A glutamate on one of the target's helices is the most distinctive residue of this site: in the starting model, a lysine, an arginine and a tyrosine from the binder all converge on it. Beside it lies a hydrophobic patch, followed by a run of further acidic side chains. The target is a DNA-binding protein from Pseudomonas, or possibly one domain of it, and the binder is a nanobody of 119 residues.

Target sequence: MPQEKIDLLRLQKPIRDEMNDLLRALNAASTREDIEAERAIQIESIQALQNTKRLRPADAEALFIIFDDAAEAKLENLP

Starting nanobody: EVQLVESGGGLVKPGGSLRLSCAASGFTFGSYHMAWFRQAPGKEREFVSKIYKSGITFYADSVKGRFTISRDNAKNSLYLQMNSLRAEDTAVYYCARREFAGGSVEFIWGQGTLVTVSS

The predicted pose of the binder on its target:
Amino acid sequence: MPQEKIDLLRLQKPIRDEMNDLLRALNAASTREDIEAERAIQIESIQALQNTKRLRPADAEALFIIFDDAAEAKLENLP
Amino acid sequence: EVQLVESGGGLVKPGGSLRLSCAASGFTFGSYHMAWFRQAPGKEREFVSKIYKSGITFYADSVKGRFTISRDNAKNSLYLQMNSLRAEDTAVYYCARREFAGGSVEFIWGQGTLVTVSS
């Protein structure tokens, strides 16, 4: 479950809240188009945090993997 | 047994091209995120390029526009097309499988293939 994986990173609250918002938005997406739009937002958000040094490179890589897996699982389960 | 076997390395002149391959076995290749790293003599292993399960790609700034990562899930293979090679690209190149497990990103590495760029 993507939420459990994010929790394992033990991110600071402001960053954890941003990641939880991204996951919530992904979970609400119901078409391929909407899922891909959320993927683009996820990438931009994580890169911005990494570029401003609010997110360690190791955590950023883990988050990229977690969200890519989550989006692919949603696409696989589309009707 | 999970295995990653790189090939395609060799000696090439500056400005030349090489195509590296990584043959994967022992796992469902299309279910994993993959990467290329390299290690030059006396230096730490460094990121070159990565490709996610989705097909999304990232590149180190030093190789953008010259290197292209790709995958062929039907052939269980990862590739790195290297163009406009420079002396500083000389390194052992490693294929890597990446997954999130147990709270961190875990890597499986190949044995590496040597690329030498020299006049």

Every structure here is computed rather than measured, as is every binding verdict drawn from it. Residues are numbered sequentially along each chain, not by an antibody scheme. Each mutant is made from, and compared with, the best design so far, called the template.

At the start, the nanobody's Lys50, Tyr52 and Arg98 surround that glutamate, target Glu61. Binder His33, Lys53 and Ser54 face the acidic run of Asp68, Asp69 and Glu72. Binder Ile56 and Phe58 rest on target Ile43, while Phe100 and Val105 of CDR3 cover the mostly nonpolar surface around target Ala62.

The first mutant combines His33Tyr and Val105Asn, which make the nanobody a far poorer predicted binder than the template. His33, in CDR1, lies against target Ile65 and Asp68 and hydrogen-bonds to Asp69, while Val105 sits on target Glu61, Ala62 and Ile65. The mutant has no reliable docked position, so its contacts are unknown. Either the larger ring or the polar amide could be responsible.

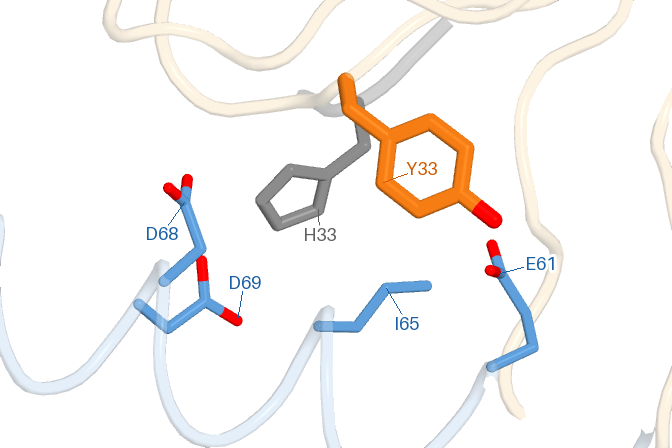
His33Tyr laid onto the template's pose, with the old side chain in gray, the new one in orange, and target Glu61, Ile65, Asp68 and Asp69 in blue. These views use one predicted model apiece and draw its polar contacts as dashes; only those that persist from model to model count as bonds in the text.

Benchmarked against the template, the Val105Met mutant ranks far lower for predicted binding. Methionine keeps the position hydrophobic, yet no convincing complex forms in the model. A reasonable inference is that the surface around target Ala62 and Ile65 suits valine's compact shape as well as its nonpolar character.

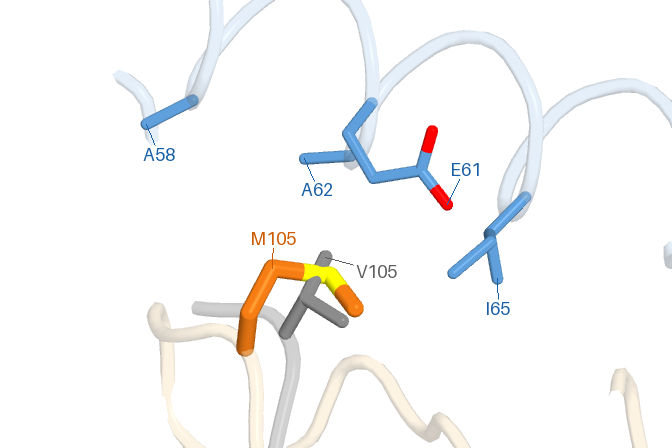
Val105Met beside target Ala58, Glu61, Ala62 and Ile65.

Gly103Ala pushes predicted binding sharply downward. This CDR3 glycine only grazes target Leu8 and Leu9, but adding a methyl group leaves the nanobody's placement uncertain. Glycine fits tight spaces and adopts backbone angles that other residues resist, and the loop may depend on either property.

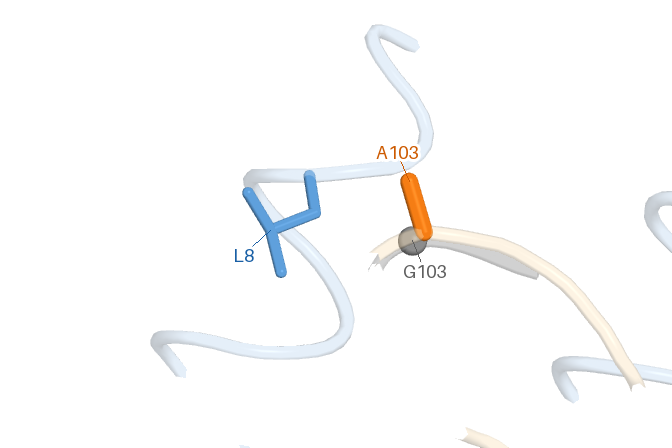
Gly103Ala near target Leu8.

With Lys53Asp on the binder, computed binding is far down on the template. In CDR2, Lys53 forms a salt bridge with target Asp69, leans on Glu72 and makes a backbone hydrogen bond to Asp68. The mutant cannot be placed with confidence, probably in part because it brings a negative charge to an already acidic surface.

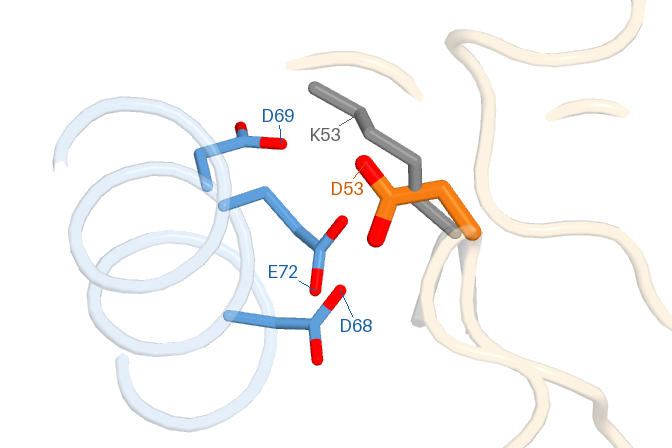
Lys53Asp laid onto the template's pose, with target Asp68, Asp69 and Glu72.

The modelled interface after Ser54Asn is plausibly much less stable. Ser54, also in CDR2, hydrogen-bonds to target Asp68 through both backbone and side chain, and touches Glu72. Asparagine can donate hydrogen bonds too, but the mutant finds no dependable fit. The short reach of serine's hydroxyl may be what suits this spot.

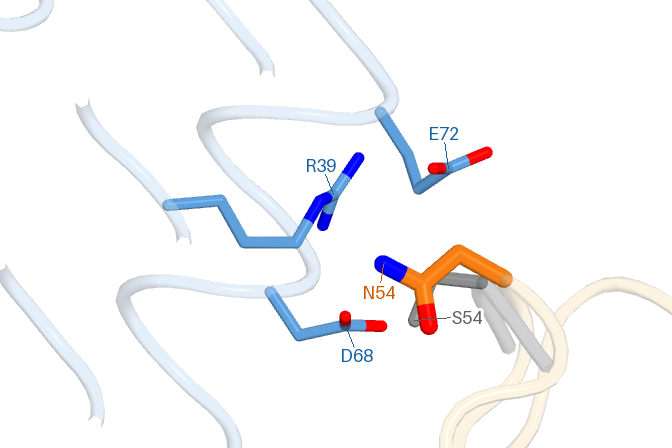
Ser54Asn laid onto the template's pose, with target Arg39, Asp68 and Glu72.

Relative to the template, Ser104Glu with Phe107Gln makes the nanobody a better predicted binder. Neither CDR3 position keeps up a contact with the target, before or after. Elsewhere, binder Lys50 and Arg98 now press against target Glu61, while binder Phe100 loses touch with target Leu8. The effect may be indirect, through the shape of the loop, and cannot be assigned to either mutation alone. Both enter the template.

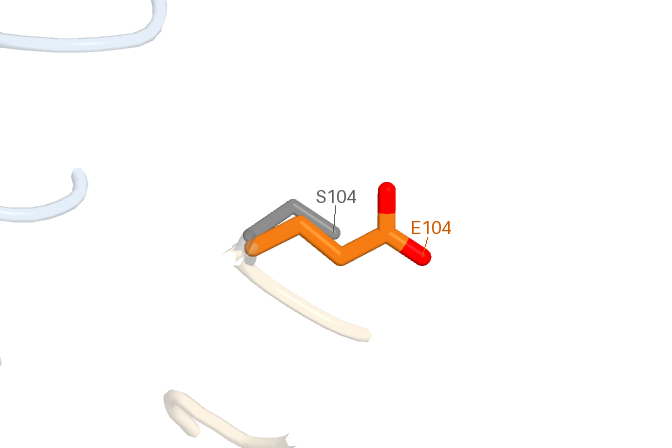
Ser104Glu, with no target residue close enough to be drawn.

Against this new template, the Lys53Tyr mutant ranks far lower for predicted binding. Tyrosine still lies on target Glu72 and adds a hydrogen bond to Glu76, but the salt bridge to Asp69 is gone. Taken with the aspartate mutant, this suggests that position 53 needs a positive charge, which a neutral hydrogen bond does not replace.

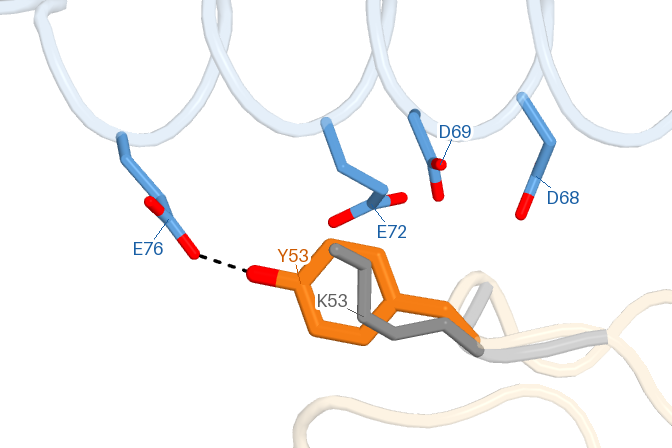
Lys53Tyr among target Asp68, Asp69, Glu72 and Glu76.

Together, His33Tyr and Ser54Tyr drive expected binding steeply downward. The original residues hydrogen-bond to target Asp69 and Asp68, respectively, and with tyrosines in their place no trustworthy complex emerges. Crowding along the acidic run is a plausible cause, though the pair does not reveal each mutation's share.

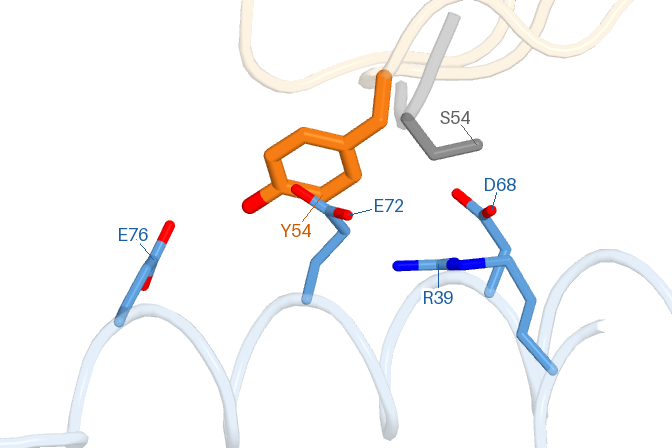
Ser54Tyr laid onto the template's pose, with target Arg39, Asp68, Glu72 and Glu76.

Arg98Tyr on the binder leaves predicted binding far below the template's. This CDR3 position gives up its salt bridge and packing with target Glu61 and lies on Ile65 instead. Binder Tyr52 also loses its hydrogen bond to target Glu61, and binder Ser54 its backbone bond to target Asp68. New contacts, from Ser54 to target Arg39 and from binder Phe100 to target Ile65, do not make up the difference. The ring seems both to remove a charge pair and to disturb the surrounding network.

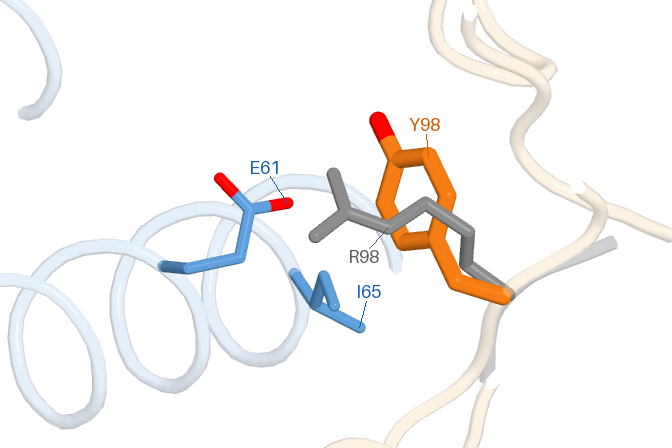
Arg98Tyr beside target Glu61 and Ile65.

After His33Tyr alone, the predicted interface is plausibly far less stable. Histidine's hydrogen bond to target Asp69 and its packing on Ile65 and Asp68 give way to an uncertain binding position, perhaps because tyrosine is too long for the space. This mutation could by itself account for both earlier pairs that contain it, so those say little about Val105Asn or Ser54Tyr.

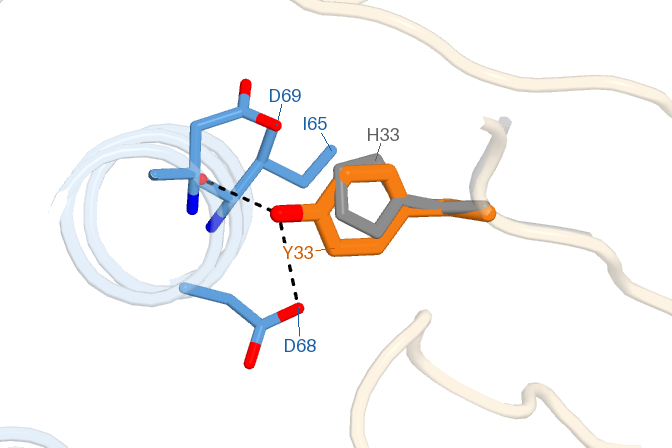
His33Tyr with target Ile65, Asp68 and Asp69.

Compared with the template, Gly103Tyr makes the nanobody a much poorer predicted binder. Where glycine brushes target Leu8 and Leu9, an aromatic ring could in principle add hydrophobic contact, but the model settles on no clear arrangement. Since small alanine and large tyrosine fare alike, the loop may tolerate no side chain here.

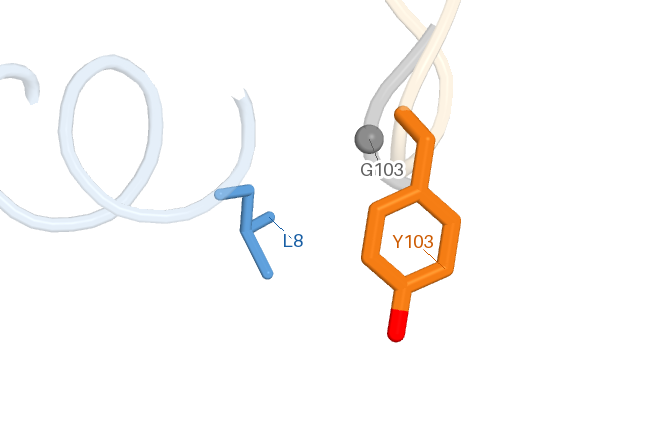
Gly103Tyr near target Leu8.

Set against the template, the Lys53Arg mutant ranks higher for predicted binding. Arginine keeps the salt bridge to target Asp69 and the packing on Glu72, and adds a salt bridge to Glu76. The backbone hydrogen bond to target Asp68, seen at the start, reappears, and binder Tyr52 gains packing against target Glu61. Arginine's long side chain and broad charged tip appear well suited to spanning acidic residues along a helix. The mutation joins the template.

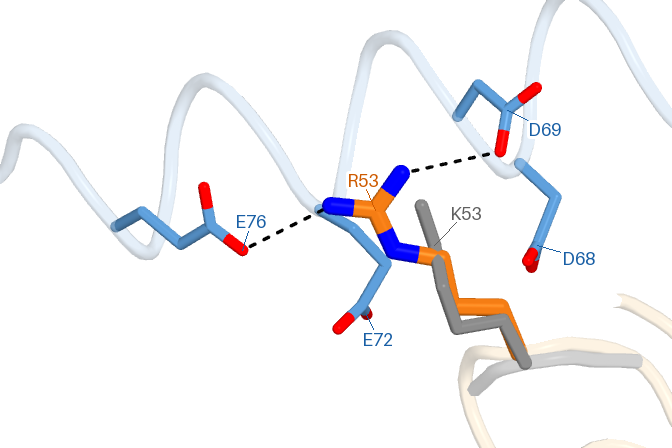
Lys53Arg among target Asp68, Asp69, Glu72 and Glu76.

The reversion Glu104Ser moves predicted binding basically nowhere. Neither residue holds a contact with the target, and the glutamate appears dispensable in this background. That hints at Phe107Gln as the source of the earlier paired gain, although it has not been tried alone on the starting design. The template keeps Glu104.

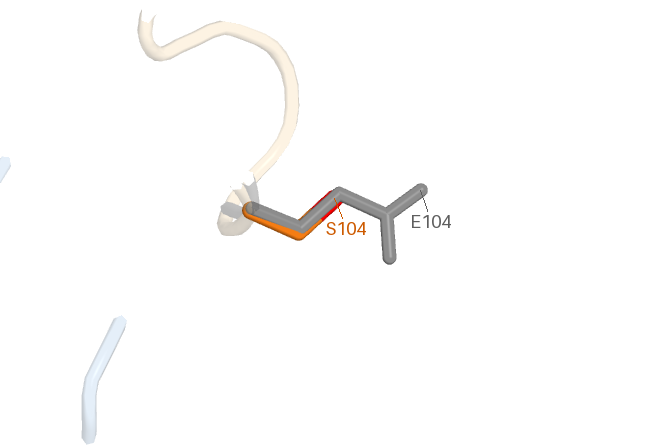
Glu104Ser, with no target residue near enough to be drawn.

With Phe58Gly and Arg98Leu on the binder, computed binding is about level with the template. Position 58, in CDR2, loses its contact with target Ile43. Leu98 trades the salt bridge with target Glu61 for packing on Ile65, and binder Tyr52 no longer presses against Glu61. The salt bridge can therefore go without a large predicted penalty in this setting, although a flat result may hide opposing effects. Neither mutation is kept from this mutant.

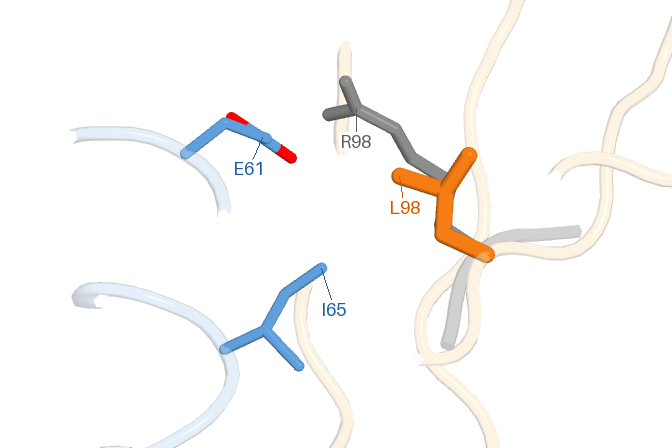
Arg98Leu beside target Glu61 and Ile65.

The modelled interface after Ala101Ser is plausibly as stable as before. This CDR3 position has no lasting contact with the target as either alanine or serine, so the added hydroxyl has no evident partner there. Binder Tyr52 loses its packing on target Glu61 at no apparent cost. The template is unchanged.

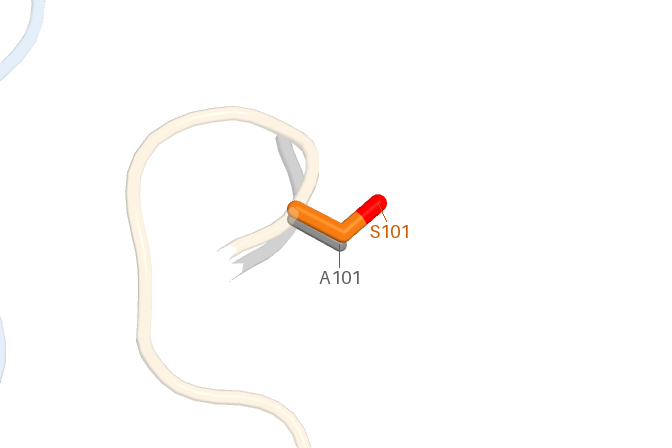
Ala101Ser, with no target residue close enough to be drawn.

Relative to the template, Phe29Ile with Arg53Lys gives a roughly equivalent predicted binder. Position 29, in CDR1, makes no consistent target contact either way. Lysine loses the salt bridge to target Glu76 but retains the contacts with Asp68, Asp69 and Glu72, and binder Tyr52 again sheds its packing on target Glu61. Either arginine's advantage is modest or Ile29 offsets its loss. The template retains Phe29 and Arg53.

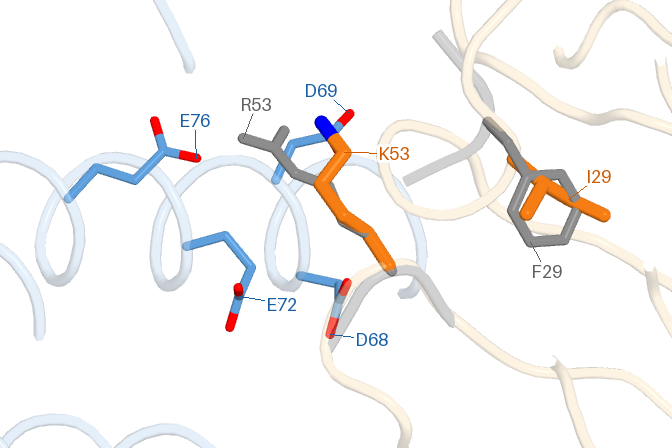
Arg53Lys and Phe29Ile, with target Asp68, Asp69, Glu72 and Glu76.

Benchmarked against the template, the Phe58Gly single mutant ranks higher for predicted binding. The ring's contact with target Ile43 disappears and nothing replaces it, so the contacts do not explain the gain. The result does clarify the earlier pair: since Phe58Gly helps alone but gives a level result alongside Arg98Leu, the leucine probably carries a cost. Gly58 enters the template.

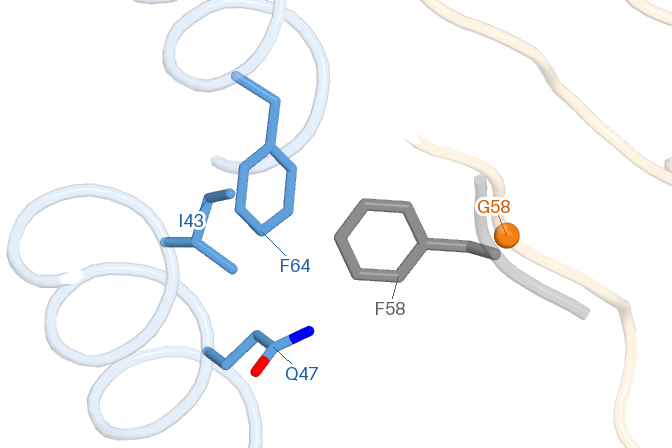
Phe58Gly near target Ile43, Gln47 and Phe64.

Tyr52Thr with Arg98Trp pushes predicted binding far downward. In the template, Tyr52 of CDR2 hydrogen-bonds to target Glu61 and lies across Glu61, Phe64, Ile65 and Asp68, while Arg98 pairs with the same glutamate. The mutant has no credible docked arrangement. Threonine is probably too short to cover that surface, and tryptophan is bulky and uncharged, but their effects cannot be separated. The template stands.

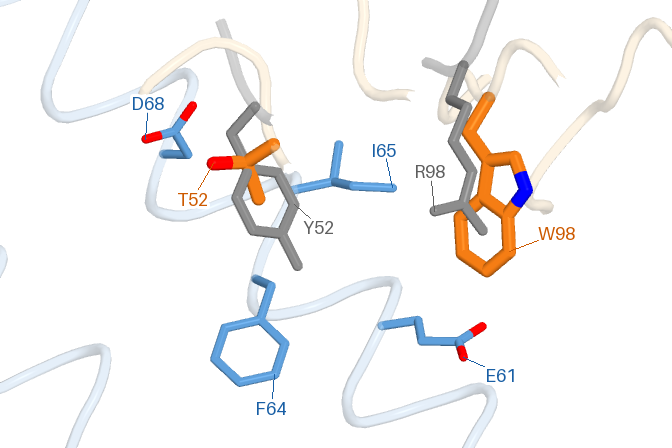
Tyr52Thr and Arg98Trp, with target Glu61, Phe64, Ile65 and Asp68.

The best design overall carries Lys53Arg, Phe58Gly, Ser104Glu and Phe107Gln. It ranks far above the starting nanobody for predicted binding, and its interface is modelled with confidence.

Final nanobody: EVQLVESGGGLVKPGGSLRLSCAASGFTFGSYHMAWFRQAPGKEREFVSKIYRSGITGYADSVKGRFTISRDNAKNSLYLQMNSLRAEDTAVYYCARREFAGGEVEQIWGQGTLVTVSS

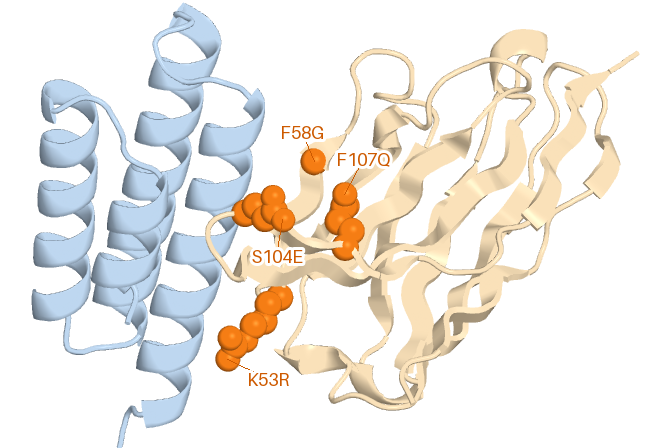
The whole final complex, with the target in pale blue, the binder in pale orange and the side chains that differ from the start as orange spheres.

The predictions favor a binder that meets this target's acidic residues with positive charges and closely fitted hydrogen bonds. Target Glu61 is held by binder Lys50, Tyr52 and Arg98. At position 98 arginine fares best, with leucine apparently costly and tyrosine heavily penalized. Along the acidic run from target Asp68 to Glu76, the favored binder residues are histidine at 33, serine at 54 and a cation at 53, where arginine reaches further than lysine and may have the edge.

Nonpolar contact comes from the binder's Tyr52 ring on target Phe64 and Ile65, its compact Val105 on Ala62 and Ile65, its Phe100 among Leu8, Leu9, Ala62 and Ile66, and its Ile56 on Ile43. Binder Lys50, Ile56 and Phe100 are never mutated, so the case for them rests on modelled contacts alone. The predictions also favor glycine at binder positions 58 and 103, and possibly glutamine at 107, while 101 and 104 tolerate serine. They argue against an acidic or aromatic residue at 53, and against enlarging the side chains at 33, 54, 103 or 105, even when the replacement looks chemically conservative.